The target is an HTH hxlR-type domain-containing protein: MEDGTFKSPGYCDETDEDARQWDARSDCAVRKVADRIGDKWSVLVLAYLAERGHRFGELWRRIDGVSRRVLTVTLRQLERDGLVLRTVHPTVPPRVDYALTPLGETLHVTLRGLVTWAEEHEAEIAAARAAFDERAGAA

The starting design is an 87-residue minibinder: EEEEYTEEEVEEVARELRRIIRELREEGEEESPSFYEEVRRRAIRRHPGKRTLIDRLVDALEENFPPDELEEALEWYRRYVRRRRRR

The site on the target combines a largely nonpolar stretch (P90, V92, P93, P94 and V96) with a basic surface (R55, R61, R68, R69, R76 and R86) that also includes F56 and T72. The binder meets the former mostly with aromatic side chains and the latter mostly with acidic ones, chiefly from its third and fourth helices and the loop between them. All structures here are models, and every verdict on binding is a prediction drawn from them, not a measurement. Each candidate is compared with its parent, the best design up to that point.

## Candidate 1: P66W

What does P66W do in the loop after the binder's third helix?

It is predicted to weaken binding. Proline rests against target F56 and T72. Tryptophan keeps these neighbors, reaches L75, R76 and R86, and hydrogen bonds to Y98, but binder E69 loses its salt bridge to target R76. That loss, or the loss of proline's rigidity, may outweigh the added surface.

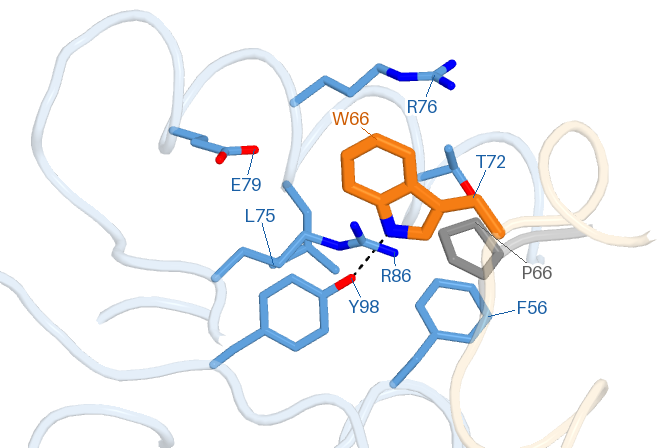
P66W beside target F56, T72, R76 and Y98, with the old side chain gray, the new one orange and target residues blue. Here and below, any dashes link polar atoms that lie close in one sampled model; the text goes by what most predictions agree on, which may be fewer bonds.

## Candidate 2: N64W, P66W, Y77F

What if N64W in the third helix and Y77F in the fourth accompany P66W?

This candidate is predicted to bind far worse. In the parent, N64 hydrogen bonds to the backbone of target P94 and V96, and Y77 lies against target V92 and P93. Tryptophan probably cannot reproduce the small amide's bonding, but the candidate cannot be placed reliably on the target, and no single substitution can be blamed.

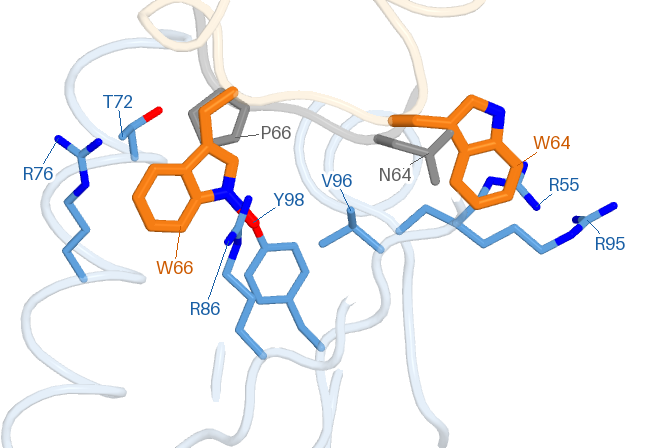
P66W and N64W with target R55, T72, R76, R95 and V96.

## Candidate 3: R56H

How does R56H, in the third helix, compare?

It comes out about level in the prediction, so the parent stays. Arginine has no lasting partner on the target, whereas histidine touches target P93. The new contact apparently adds little.

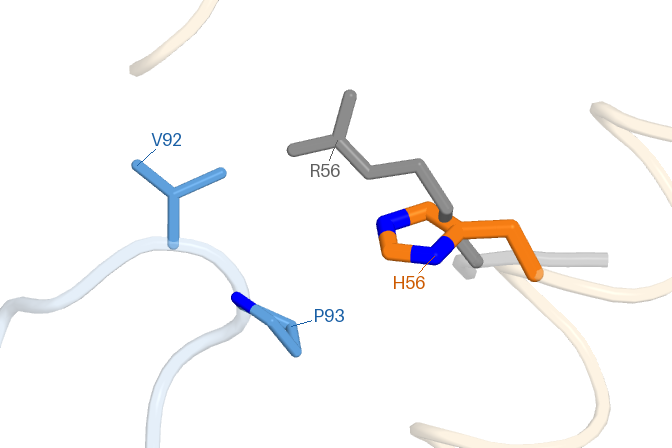
R56H near target V92 and P93.

## Candidate 4: Y36E, N64I, W76Y

What follows from Y36E, N64I and W76Y, in the second, third and fourth helices?

The result is expected to be a much weaker binder, and its position on the target is uncertain. In the parent, Y36 lies against target R68, and W76 covers target P90 and P94. Both become smaller, while isoleucine cannot make the side-chain hydrogen bonds of binder N64. Any of these changes could contribute.

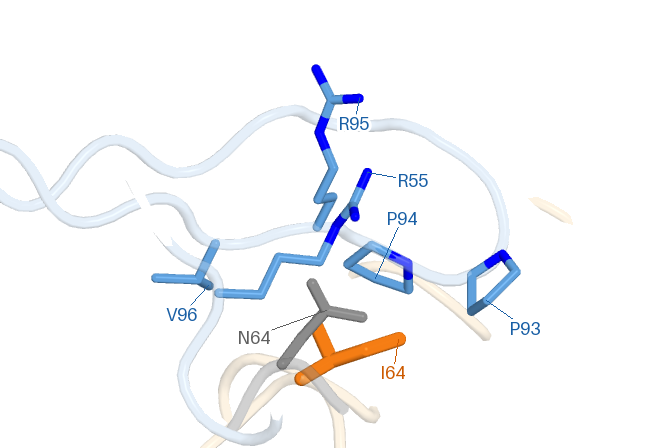
N64I with target R55, P93, P94, R95 and V96.

## Candidate 5: E2L

Does E2L, near the binder's N terminus, make a difference?

It is predicted to strengthen binding. Glutamate makes no stable contact, but leucine settles against target V92. A hydrocarbon side chain plausibly suits this nonpolar loop better than a carboxylate, which prefers water. E2L is carried forward.

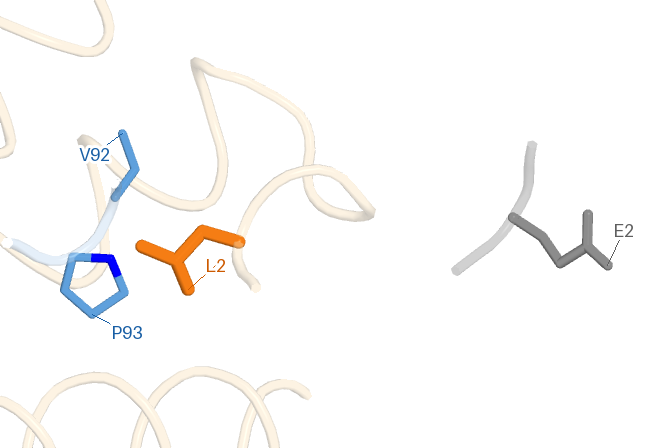
E2L beside target V92 and P93, with the old binder laid onto the new pose.

## Candidate 6: Y36H, E63D, Y77F

How does the new parent respond to Y36H, E63D and Y77F, all in helices?

Predicted binding is about unchanged, and none is kept. H36 stays against target R68 and adds a hydrogen bond to it. D63 preserves the glutamate's salt bridges to target R55 and R61, and F77 touches target P93 and P94, as tyrosine does in this parent. Binder P33 also picks up target W60 and R68. The substitutions may each be neutral, or gains may offset losses.

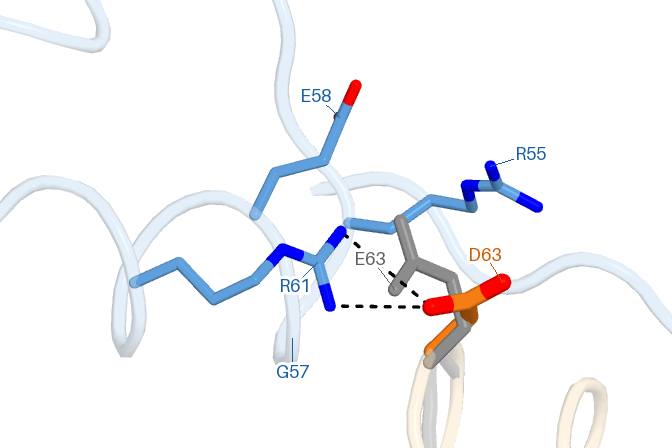
E63D among target R55, G57, E58 and R61.

## Candidate 7: E63F, N64D, E69D

What happens with E63F and N64D in the third helix and E69D in the following loop?

The candidate comes out far behind in the prediction, with no dependable bound arrangement to inspect. Phenylalanine lacks the charge that pairs binder E63 with target R55 and R61. D64 lacks the amide that donates a hydrogen bond to the backbone of target V96, and D69 has less reach toward target R76 and R86. Their separate costs are unknown.

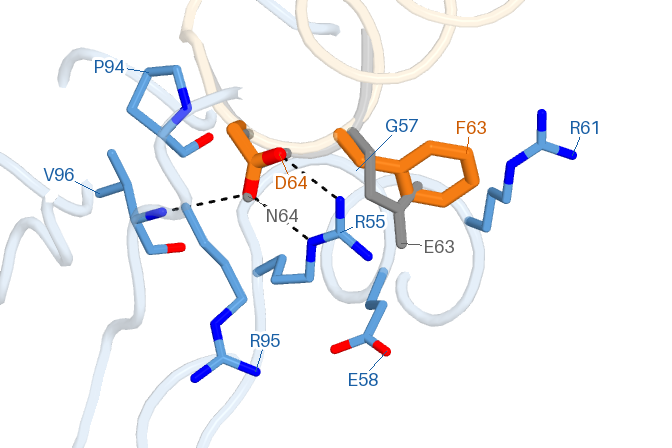
E63F and N64D with target R55, R61, P94, R95 and V96.

## Candidate 8: E69W

What is the effect of E69W alone in that loop?

It is predicted to weaken binding. Glutamate forms salt bridges with target R76 and R86, while tryptophan only leans on R86. Binder W76 gains target V88, and binder P67 loses target F56. Next to these arginines, negative charge seems more useful than aromatic bulk.

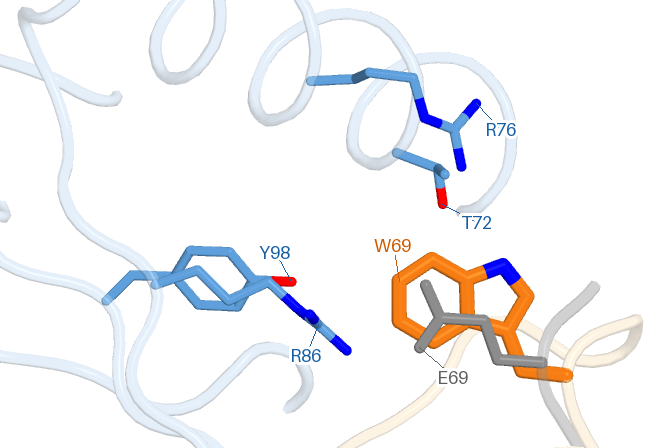
E69W with target T72, R76, R86 and Y98.

## Candidate 9: L2A

How does L2A fare in the N-terminal tail?

It comes out behind in the prediction. Alanine gives up leucine's contact with target V92, although binder Y77 now touches that valine and binder Y80 engages target P90. Together with E2L, this suggests that leucine's nonpolar reach matters beyond the removal of a charge.

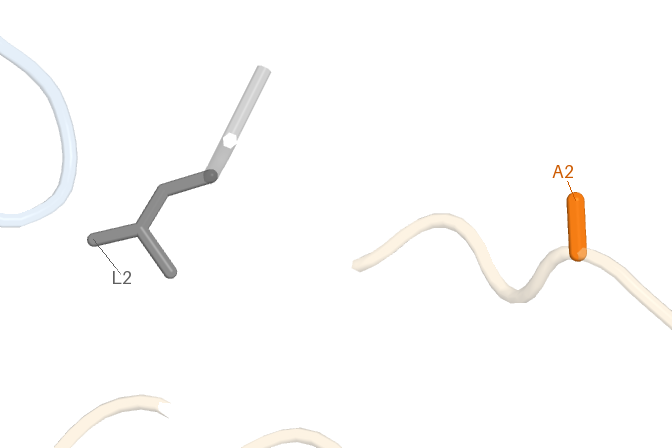
L2A, with the old binder laid onto the new pose and no target residue near enough to draw.

## Candidate 10: P67D

What does P67D bring to the loop between the third and fourth helices?

The candidate is predicted to bind about as well as the parent, which is retained. Proline touches target F56 and R68; aspartate leaves F56 and forms a salt bridge with R68. Binder E62 loses its own bridge to that arginine, while binder Y36, E62 and F65 gain hydrogen bonds to it. This looks like an even exchange.

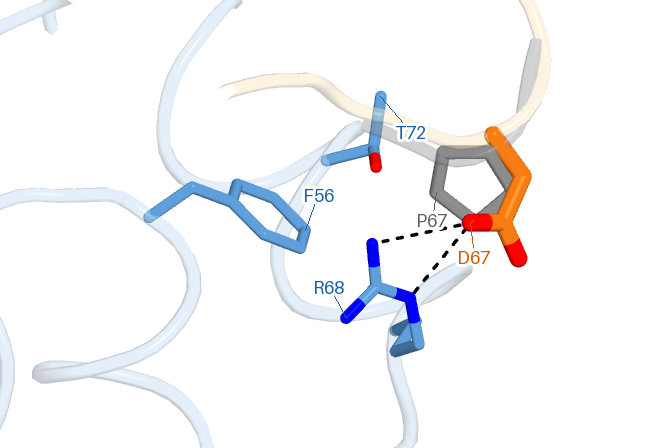
P67D with target F56, R68 and T72.

## Candidate 11: E63Y

Where does E63Y leave the design?

It is expected to be a weaker binder. Tyrosine keeps the main-chain hydrogen bonds to target F56 and G57 and lies against R55 and R61, but cannot form glutamate's salt bridges with them. Those bridges appear to be worth more than relief from the like charge of nearby target E58.

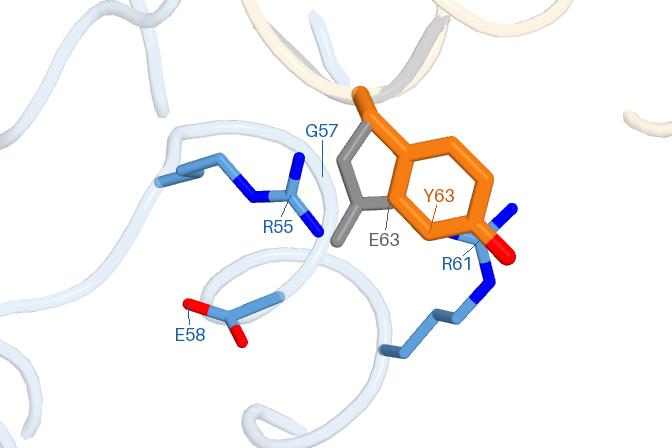
E63Y among target R55, G57, E58 and R61.

## Candidate 12: A73P

What comes of A73P in the fourth helix?

This candidate is predicted to bind better and becomes the parent. Alanine has no persistent contact, and proline only grazes target P94. Elsewhere, binder W76 gains target V88, binder P33 gains a backbone hydrogen bond with target R68, and binder P67 loses target F56. Proline's own contact explains little, but its restricted backbone may help position its neighbors.

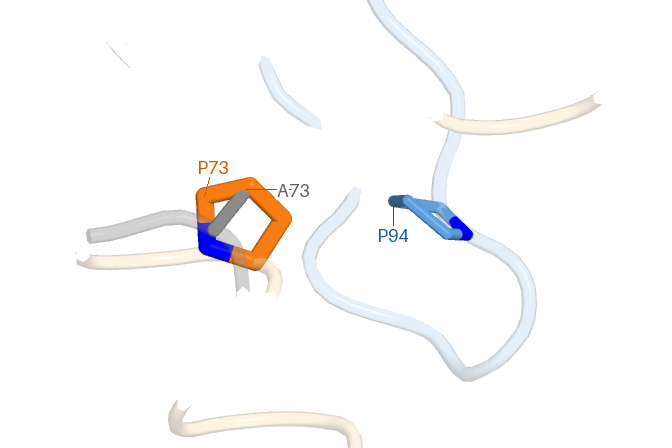
A73P beside target P94.

## Candidate 13: Y80M

Does Y80M, just past the fourth helix, change the prediction?

It is predicted to weaken binding. Tyrosine and methionine each rest on target V92, so the contacts do not explain the difference. A rigid ring may simply cover the valine better than a flexible chain.

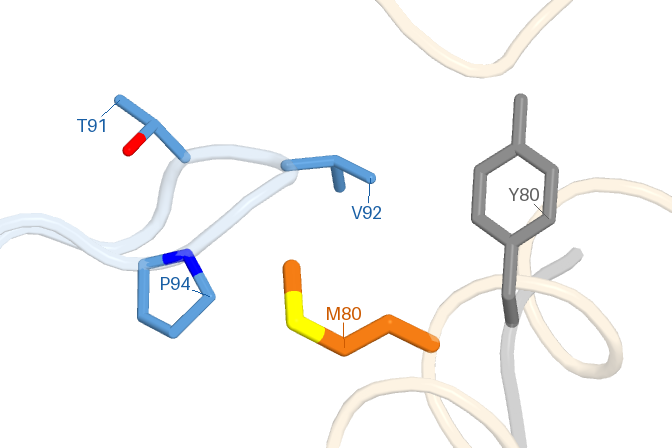
Y80M with target T91, V92 and P94.

## Candidate 14: Y77M

What about the same exchange within the fourth helix, Y77M?

It also comes out behind in the prediction. In this parent, tyrosine spans target V92, P93 and P94, whereas methionine misses P94. Binder P73 closes onto that proline, but binder N64 loses its hydrogen bond to it, and binder W76 loses target V88. Tyrosine may help seat the whole loop.

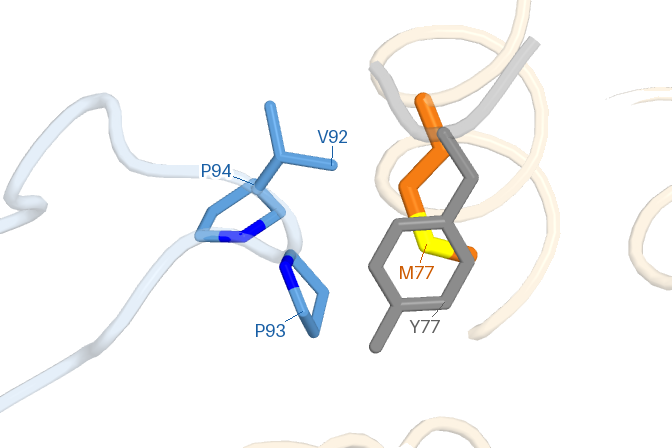
Y77M against target V92, P93 and P94.

## Candidate 15: Y77F

How does Y77F behave on its own?

It is predicted to weaken binding greatly. Phenylalanine keeps target P93 and P94 but loses V92, while binder E69 gains packing against target R76. These modest shifts do not explain so large a drop, and the missing hydroxyl has no modeled hydrogen bond to the target. Candidate 6 carries Y77F without a net penalty, so its cost may depend on the parent or be masked by other substitutions.

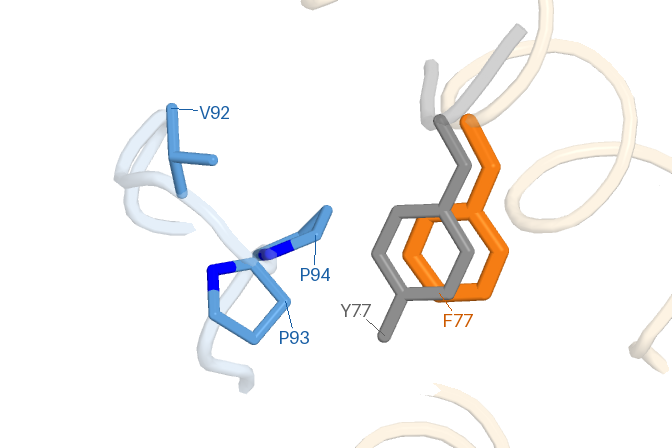
Y77F against target V92, P93 and P94.

## Candidate 16: E31D, P33I, D68M

What do the loop substitutions E31D, P33I and D68M do together?

They come out ahead in the prediction, and all are carried forward. D31 maintains the packing and salt bridge with target R69. I33 keeps the backbone hydrogen bond with target R68 and adds contact with W60. Where D68 only brushes target T72 and R76, M68 lies against target R69 and T72. Added nonpolar packing is a plausible cause, though no substitution can take the credit alone.

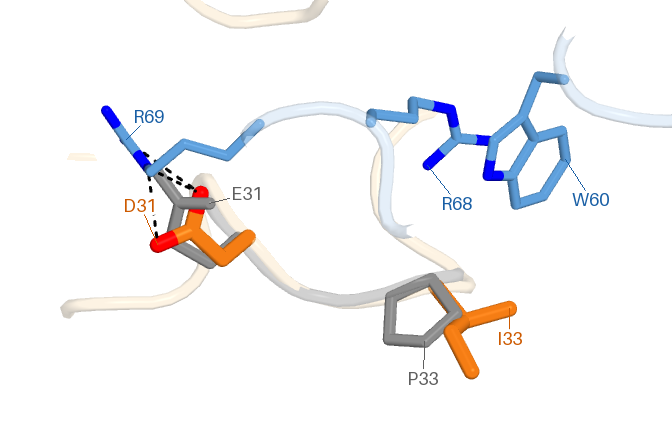
P33I and E31D with target W60, R68 and R69.

## Candidate 17: I33T, E63D, Y77Q

How does this parent take I33T, E63D and Y77Q?

The candidate is predicted to bind worse. T33 keeps isoleucine's contacts, but D63 loses target R55 while holding R61, and Q77 gives up tyrosine's packing on target V92 and P94. Binder E1, A60 and N64 also lose contacts with that target loop, though binder Y80 gains P94. Poorer loop coverage and the missing salt bridge could both matter.

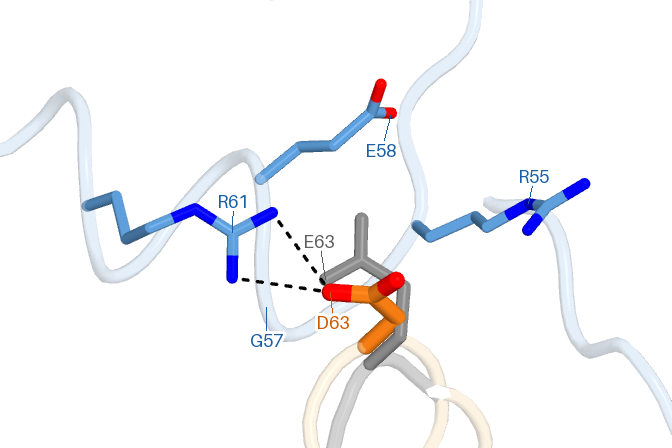
E63D with target R55, G57, E58 and R61.

## Candidate 18: P66G

What happens when P66G puts glycine in the loop after the third helix?

The design is expected to be a weaker binder. Proline's packing against target F56 and T72 dwindles to a graze. Binder E69 gains target T72, and binder E1 loses target P93. Since tryptophan also falls behind here, a compact, rigid residue seems to fit best.

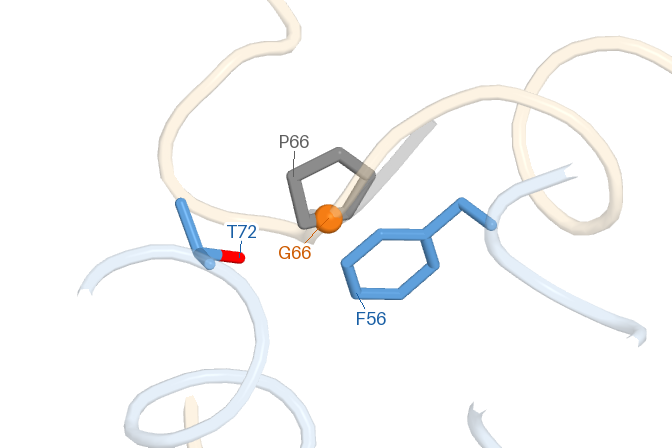
P66G beside target F56 and T72.

## Candidate 19: A60Q, E62D, Y77M

What results when A60Q and E62D, in the third helix, join Y77M?

The combination is predicted to weaken binding. D62 preserves the salt bridge to target R68, but Q60 and M77 each lose target P94, as does the hydrogen bond from binder N64. Binder L57, L61 and M77 now touch target P93, suggesting a shifted fit against the loop. Y77M alone falls behind in an earlier parent, so the other substitutions need not be at fault.

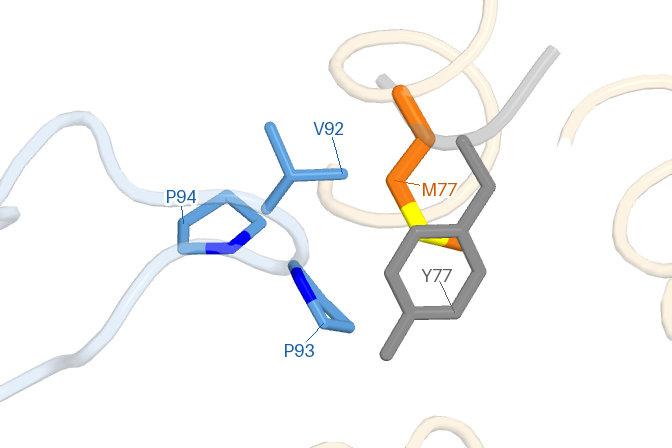
Y77M with target V92, P93 and P94.

## The resulting design

The best design overall is candidate 16: ELEEYTEEEVEEVARELRRIIRELREEGEEDSISFYEEVRRRAIRRHPGKRTLIDRLVDALEENFPPMELEEPLEWYRRYVRRRRRR

It carries E2L, E31D, P33I, D68M and A73P. It is predicted to bind far better than the starting design, and its interface is modeled with confidence.

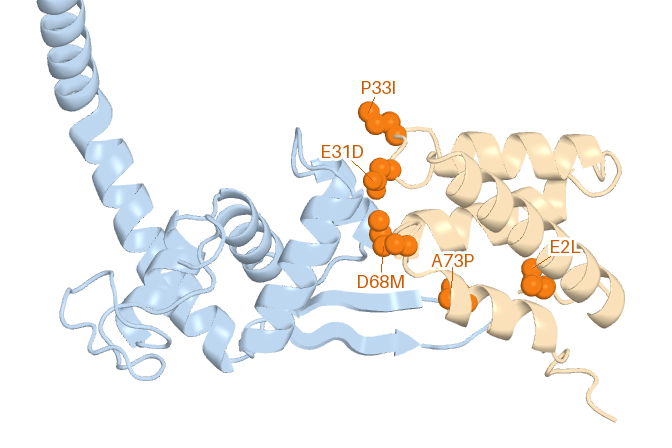
The whole final complex, with the target pale blue, the binder pale orange and side chains that differ from the start as orange spheres.

## What the target wants

Along target V88 to V96, the predictions favor close nonpolar cover from binder L2, F65, W76, Y77 and Y80. Leucine is preferred to glutamate or alanine at position 2, and tyrosine to each single replacement tried at 77 and 80. Proline is favored at 73 despite little direct contact. Binder N64 supplies an amide for the target's backbone. Every candidate that replaces it falls far behind in the prediction, though always alongside other substitutions.

Against the basic surface, the predictions favor acids at binder 63, facing target R55 and R61, and at binder 69, facing target R76. Binder E30, D31 and E62 provide further salt bridges. A compact proline suits binder 66, and nonpolar I33 and M68 are favored as part of a set with D31.

The predictions argue against trading the acids at binder 63 and 69 for aromatics, or putting glycine or tryptophan at 66. They also show that a larger footprint need not help, and that a substitution as conservative as Y77F can carry a large predicted cost.